Researcher: What surface does this nanobody cover on its target, a STAS/SEC14 domain-containing protein from Alteromonadaceae?

The target sequence is: MLAMTRNFSNSSISYKDGIITSTLHGIFNESSAEEYKEQLFELVMGLNKKPFALLADISQVEGATPEAFDIVKRIINRLPEMGLVAKAYVYHGPVIRGIIFQRIPELKRLGYLFFTDIDEARLWLLQEYKRKFHPV

The starting nanobody is: DVQLVESGGGLVQAGGSLRLSCAASGFTLSDYNMYWGRQAPGKGREWVSGIYGSDGSTAYAKSVKGRFTISRDNAKNTLYLQMNNLKPEDTALYYCARQSWDDGGDFYWGQGTQVTVSS

Structure prediction before any mutation:
Amino acid sequence: MLAMTRNFSNSSISYKDGIITSTLHGIFNESSAEEYKEQLFELVMGLNKKPFALLADISQVEGATPEAFDIVKRIINRLPEMGLVAKAYVYHGPVIRGIIFQRIPELKRLGYLFFTDIDEARLWLLQEYKRKFHPV
Amino acid sequence: DVQLVESGGGLVQAGGSLRLSCAASGFTLSDYNMYWGRQAPGKGREWVSGIYGSDGSTAYAKSVKGRFTISRDNAKNTLYLQMNNLKPEDTALYYCARQSWDDGGDFYWGQGTQVTVSS
């Protein structure tokens, strides 16, 4: 298994031992959300539907346009078809979480956990992934 | 009431074949991502294969690709794993699992069926 990290204008994506970590920041528009989607999907397609988990750190996201939210919805709906077996979010403040649930109501019923502490999120996500399949 | 019942395990000589079945009840199998996993003594549960509800696409662990085939019969609401050219390292308790993104992405596991491959 290959560890990697790639950085882009509004995001950083790393992979290690079956866990993808996305760190997102700033304000997303259609172009930057599309860039994130393309880079994430390239990594995920390379796993060839092998199970993976995703830690999405959105604690430094300041906002997004409606078009960016539409692209994020596509990501959320496609990842389970591509091998996603567990996901956790790291966020800052209840207002941001509320906006996300308003714009992407699927997240309420999908049951992903939301954390304010990245270390707690990572520990929970690793345990949740291992409950399903032993990584590697 | 969701249930997954695996069957078709047994003792088989190396090079032989088995077909595992996973009878599903309480839900429509094709609406969900379905998986086969296996657990050998002293090891964690290993992903073997998946079939994805949205488009029926399949994927396999490297150790079984080309030897195992996952399939489903939607009329019988049953998941299958055809296992060919079995090896002693395939010896394990085999489980089917359902994953639903409508149920918070959680897995529901069957009780498993034992496969033992003798040399």
């Amino acid at each position: 298994m290959l560890a990697m990290t790639r950085n882009f204008s509004n995001s950083s994506i790393s992979y290690k031992d079956g866990i993808i970590t996305s760190t997102l920041h700033g304000i997303f528009n259609e172009s930057s959300a599309e860039e994130y989607k393309e880079q994430l999907f390239e990594l995920v397609m390379g796993l060839n539907k092998k199970p993976f988990a995703l830690l999405a750190d959105i604690s430094q996201v300041e906002g997004a346009t409606p078009e960016a939210f539409d692209i994020v919805k596509r990501i959320i709906n496609r990842l389970p078809e591509m091998g996603l077996v567990a996901k956790a979010y790291v966020y800052h403040g209840p207002v941001i979480r509320g906006i996300i649930f308003q714009r992407i109501p699927e997240l309420k019923r999908l049951g992903y956990l939301f954390f304010t502490d990245i270390d707690e999120a990572r520990l929970w996500l690793l345990q949740e992934y291992k409950r399903k399949f032993h990584p590697v | 009431d969701v249930q997954l019942v695996e069957s078709g395990g047994g003792l088989v000589q190396a090079g032989g074949s088995l077909r595992l079945s996973c009878a599903a009840s309480g839900f429509t199998l094709s609406d969900y991502n379905m998986y086969w996993g296996r657990q050998a003594p002293g090891k964690g549960r290993e992903w073997v294969s998946g079939i994805y509800g949205s488009d029926g696409s399949t994927a396999y662990a490297k150790s079984v690709k080309g030897r195992f085939t996952i399939s489903r019969d939607n009329a019988k609401n049953t998941l299958y794993l055809q296992m060919n050219n079995l090896k002693p390292e395939d010896t394990a308790l085999y489980y089917c699992a359902r994953q639903s993104w409508d149920d918070g992405g959680d897995f529901y596991w069957g009780q498993g069926t034992q496969v033992t491959v003798s040399s």

Modeller: It covers loops and adjoining helices, where the target's nonpolar Pro80, Leu84, Val85 and Phe133 lie among charged Lys49, Glu81, Arg109 and Lys132. Numbering is sequential along each chain, without an antibody scheme. Every structure and effect on binding here is computed, not measured.

Researcher: The first round pairs Asn33Glu in the binder's CDR1 with Ser57Asp in CDR2. Asn33 hydrogen-bonds to the target's Pro80 backbone, and Ser57 to its Lys49. Where does the variant stand?

Modeller: Far behind the start in predicted binding, with no reliable placement. Glutamate cannot donate a hydrogen bond to a backbone carbonyl, which may matter, but either replacement could be responsible.

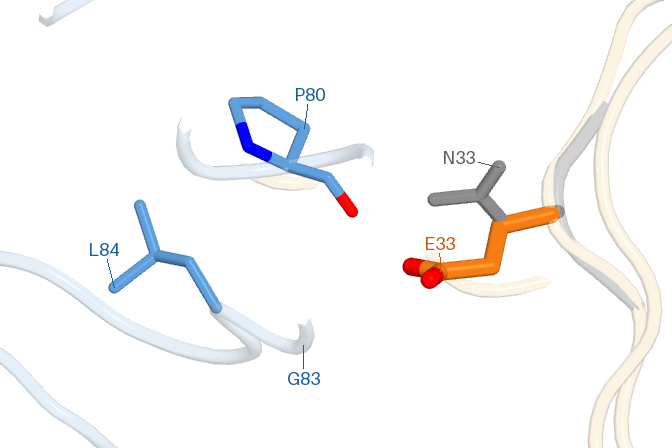
Asn33Glu on the starting pose near target Pro80, Gly83 and Leu84, with the old side chain gray, the new orange and the target blue. In every panel, a dashed line is a polar contact in that particular model; the description keeps to bonds found in a majority of the models.

Researcher: In CDR2, Tyr52 lies against target Lys49 and Glu81 and hydrogen-bonds to the Lys49 backbone, while Asp55 grazes Lys49. Does Tyr52Lys with Asp55Gln improve affinity?

Modeller: No, predicted affinity drops sharply, and the docking becomes uncertain. Losing the ring and bringing positive charge near Lys49 are both plausible costs.

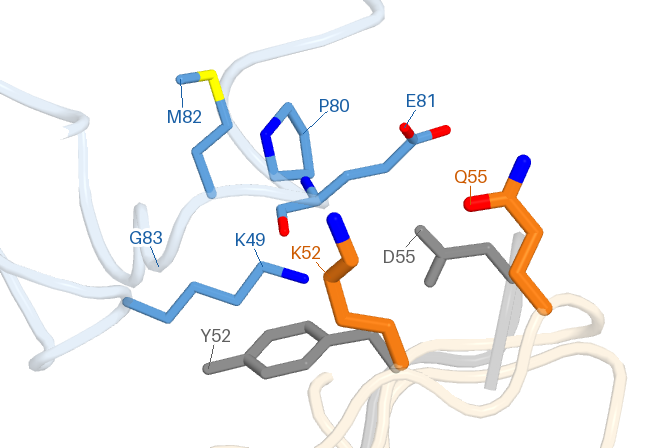
Tyr52Lys and Asp55Gln on the starting pose, near target Lys49 and Glu81.

Researcher: Trp101 in CDR3 rests on target Pro80, Leu84, Val85, Leu110 and Tyr112. Does Trp101Leu help or hurt?

Modeller: Neither, by prediction, so the start remains the current lead. Leucine only brushes Pro80 and Leu110, suggesting that the ring's broad contact is dispensable here.

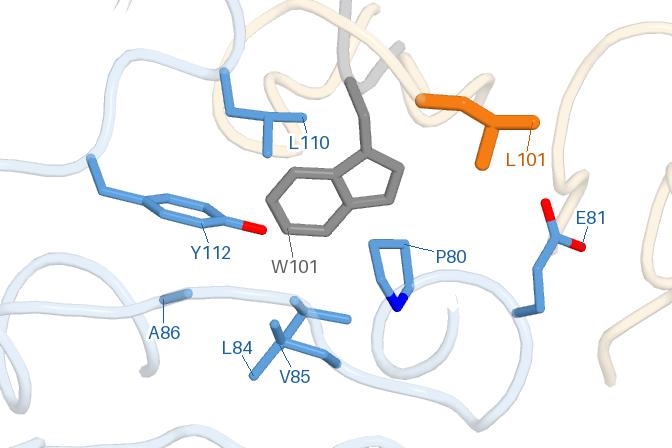
Trp101Leu beside target Pro80, Leu84, Val85, Leu110 and Tyr112.

Researcher: Where does Asn33His alone stand, given that it replaces the amide bonded to the target's Pro80 backbone?

Modeller: Far behind the current lead in the prediction, without a dependable binding mode. Histidine can donate a hydrogen bond, but its ring may not fit where the small amide does.

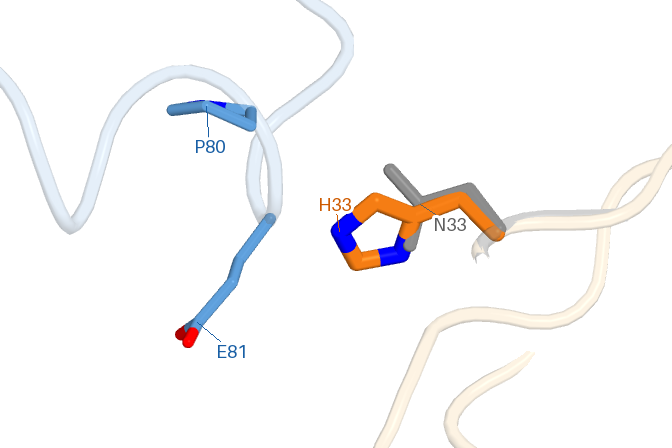
Asn33His on the starting pose, near target Pro80 and Glu81.

Researcher: Ser54 in CDR2 touches and hydrogen-bonds to target Glu81, and Gln99 in CDR3 skims target Leu84 and Val85. Does Ser54Pro with Gln99His raise affinity?

Modeller: No, computed affinity falls steeply, and no clear complex emerges. Proline may distort CDR2, or histidine may crowd CDR3.

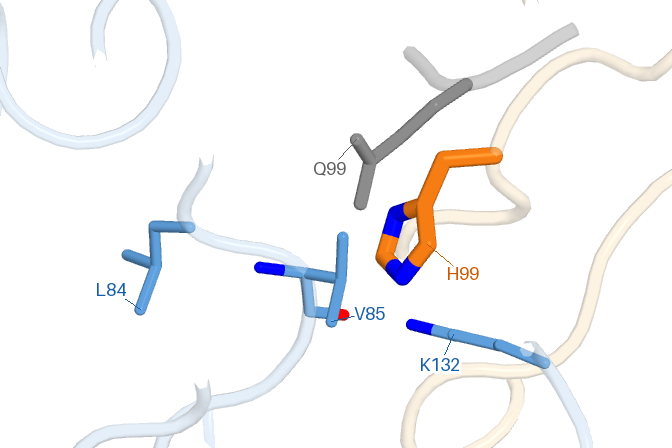
Gln99His on the starting pose, near target Leu84, Val85 and Lys132.

Researcher: Tyr52Ile with Gln99Phe changes the ring against target Lys49 and Glu81, and the glutamine beside Leu84 and Val85. Does that help or hurt?

Modeller: It hurts predicted binding badly, leaving the placement unresolved. Isoleucine lacks tyrosine's flat face and hydroxyl, though the bulky phenylalanine could also contribute.

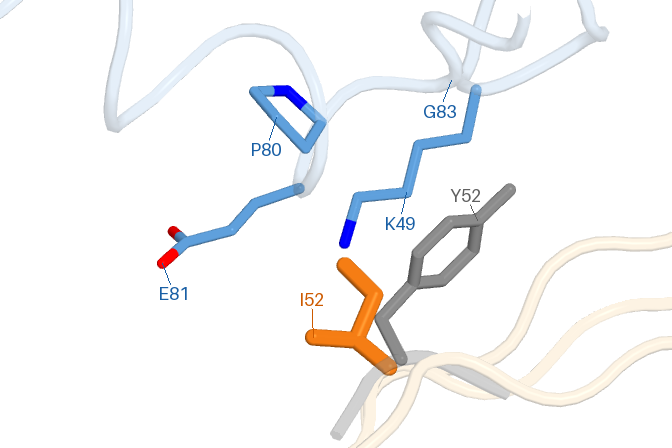
Tyr52Ile on the starting pose, near target Lys49, Pro80 and Glu81.

Researcher: In CDR3, Trp101 covers the patch around target Leu84, and Phe107 meets target Val85, Lys132 and Phe133. Where does Trp101Val with Phe107Ile stand?

Modeller: Far behind in modelled binding, with no trustworthy pose. Since position 101 tolerates leucine, suspicion falls on losing the Phe107 ring, but valine may behave differently from leucine.

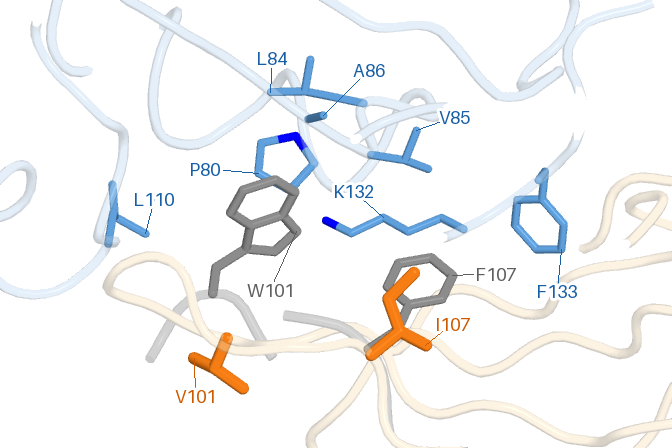
Trp101Val and Phe107Ile on the starting pose, near target Leu84, Val85, Lys132 and Phe133.

Researcher: Gln99 lightly touches target Leu84 and Val85, and the backbone of CDR3's Gly105 hydrogen-bonds to target Lys132. Does Gln99Leu with Gly105Asp improve affinity?

Modeller: No, expected affinity drops greatly, and the nanobody has no convincing placement. A carboxylate beside nonpolar residues may be costly, as may losing the glutamine amide.

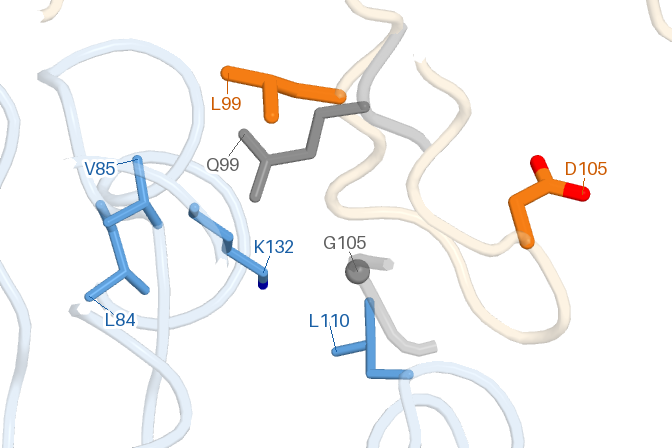
Gln99Leu and Gly105Asp on the starting pose, near target Leu84, Val85 and Lys132.

Researcher: Does Tyr52Thr alone, removing the ring from target Lys49 and Glu81, help or hurt?

Modeller: It hurts severely in the prediction, and the pose is uncertain. This isolates Tyr52: threonine keeps a hydroxyl but is probably too short to reach the Lys49 backbone or supply the same packing.

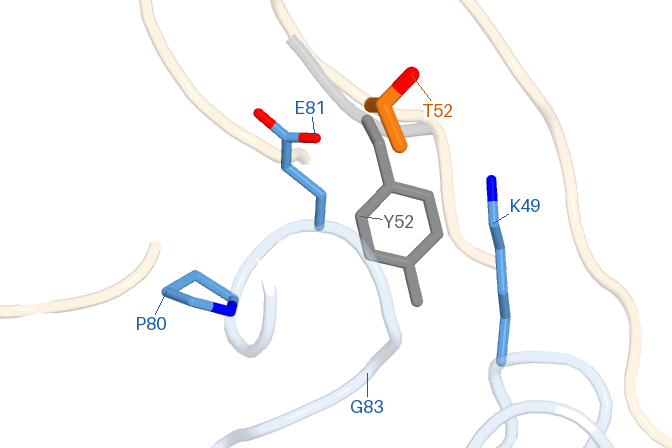
Tyr52Thr on the starting pose, near target Lys49 and Glu81.

Researcher: Gly53 in CDR2 has no steady contact, and Asp106 in CDR3 sits near target Glu128. Where does Gly53Val with Asp106Asn stand?

Modeller: Ahead in predicted binding, so both enter the current lead. The backbones of Val53 and Ser54 now hydrogen-bond to target Glu81, while Asn106 makes no lasting contact. Valine may steady the loop and asparagine may relieve repulsion between like charges, but their shares are unknown.

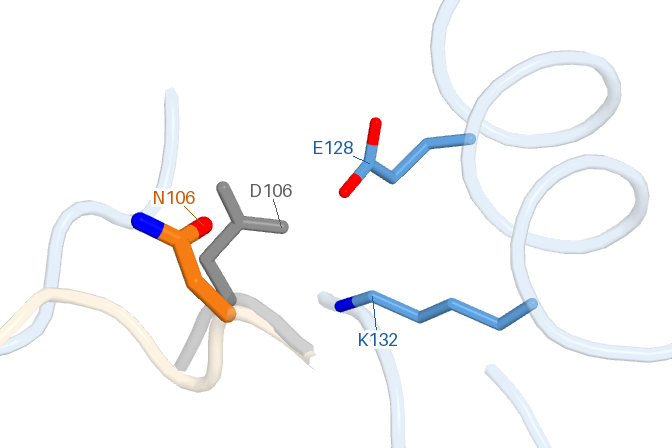
Asp106Asn beside target Glu128 and Lys132.

Researcher: Gly105 offers only its backbone bond to target Lys132. Does Gly105Leu improve affinity?

Modeller: Yes, predicted affinity improves, and the replacement is kept. Leu105 retains that bond and nestles against target Pro80, Leu84, Val85, Ala86 and Lys87. The binder's Gln99 gains a hydrogen bond to the Leu84 backbone, while Trp101 leaves Leu84, Val85 and Tyr112. Leucine probably buries this nonpolar patch more effectively.

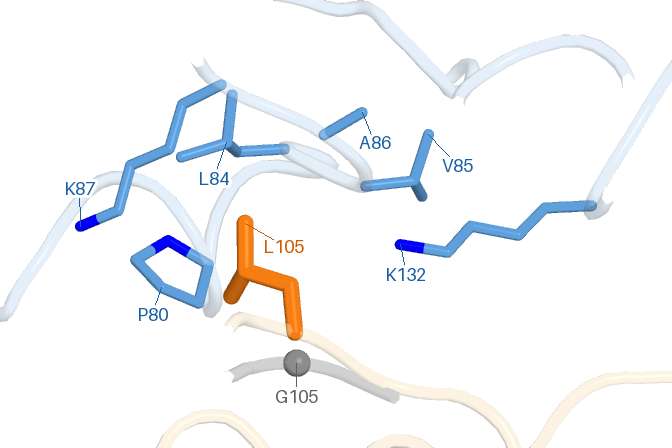
Gly105Leu among target Pro80, Leu84, Val85, Ala86, Lys87 and Lys132.

Researcher: Ser54 now rests against target Glu81, and the backbone of CDR3's Asp103 bonds to target Tyr112. Does Ser54Val with Asp103Arg help or hurt?

Modeller: It helps computed binding, and both join the current lead. Val54 packs against Glu81 and bonds to it through its own backbone, while Arg103 pairs backbone to backbone with target Leu110. Better loop seating may explain this, though neither replacement can be credited alone.

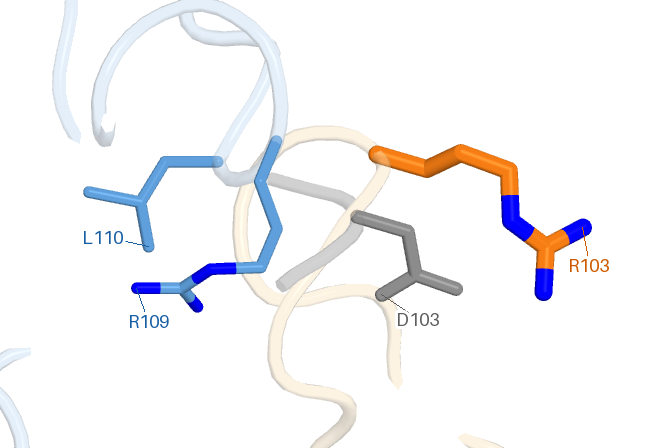
Asp103Arg beside target Arg109 and Leu110.

Researcher: Asn33 still bonds to the target's Pro80 backbone. Where does Asn33Arg stand?

Modeller: Far behind the current lead, by prediction. Arginine bonds to the backbones of Pro80 and Glu81 and leans on Glu81, but Val54 loses its bond there. The longer side chain may disturb CDR2, despite adding contacts of its own.

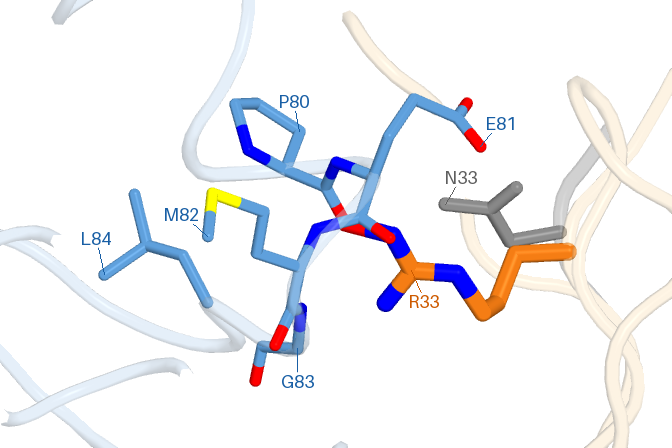
Asn33Arg beside target Pro80, Glu81 and Leu84.

Researcher: The Val53 backbone bonds to target Glu81, and Phe107 sits against target Val85, Lys132 and Phe133. Does Val53Glu with Phe107Tyr raise affinity?

Modeller: No, modelled affinity plunges, with no credible docking. Glutamate may repel Glu81, or the added hydroxyl may suit the nonpolar contact poorly.

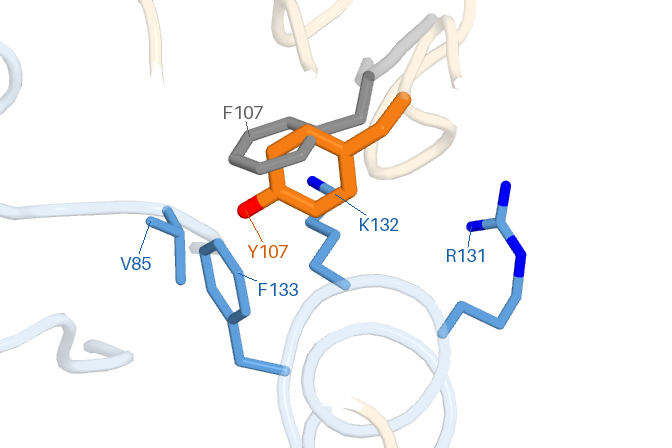
Phe107Tyr on the current lead's pose, near target Val85, Lys132 and Phe133.

Researcher: Leu105 now contacts target Pro80, Leu84, Val85 and Tyr112, with its backbone bonded to Lys132. Does Leu105Gly help or hurt?

Modeller: It hurts predicted binding greatly. The backbone bond survives, and Trp101 settles onto target Leu84, Leu110 and Tyr112 while losing its backbone bond to Arg109. Tryptophan apparently cannot make up for the missing leucine.

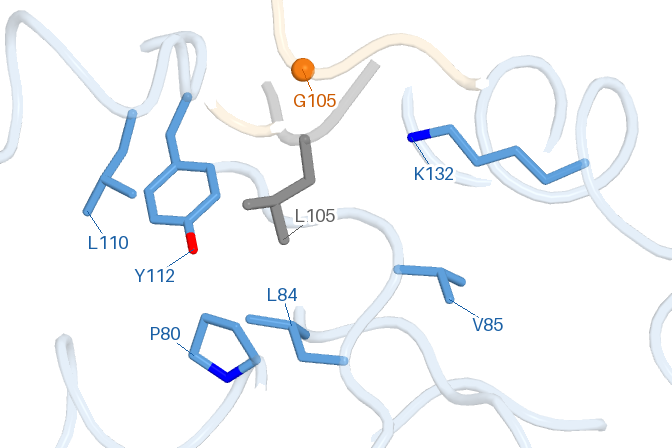
Leu105Gly among target Pro80, Leu84, Val85, Tyr112 and Lys132.

Researcher: Which design is best overall?

Modeller: The one carrying Gly53Val, Ser54Val, Asp103Arg, Gly105Leu and Asp106Asn. It is predicted to bind far better than the start, with a confidently modelled interface.

Its sequence is: DVQLVESGGGLVQAGGSLRLSCAASGFTLSDYNMYWGRQAPGKGREWVSGIYVVDGSTAYAKSVKGRFTISRDNAKNTLYLQMNNLKPEDTALYYCARQSWDRGLNFYWGQGTQVTVSS

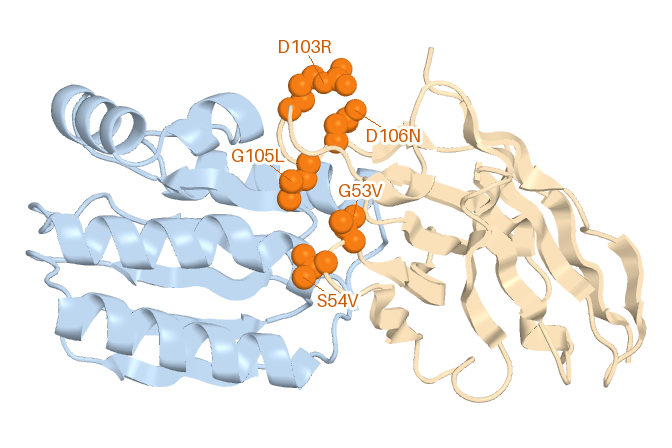
The final complex, with the target pale blue, the binder pale orange and side chains differing from the start as orange spheres.

Researcher: What does this target want from a binder?

Modeller: The predictions favor leucine at binder position 105 over the target's Pro80, Leu84 and Val85, tyrosine at 52 against Lys49 and Glu81, and a small amide at 33 bonding to the Pro80 backbone. Single replacements support each, and also show that position 101 tolerates leucine in the starting design.

With less certainty, because the evidence is paired, they favor valines at 53 and 54 beside Glu81, arginine at 103, neutral asparagine at 106, and keeping Gln99 and Phe107. The binder's aromatic Tyr35, Trp47 and Trp109 also meet target Phe133, but are untested.

The predictions disfavor larger side chains at 33, losing the ring at 52 and stripping the side chain from 105. New acidic residues at the interface also look risky, although each comes with a second replacement.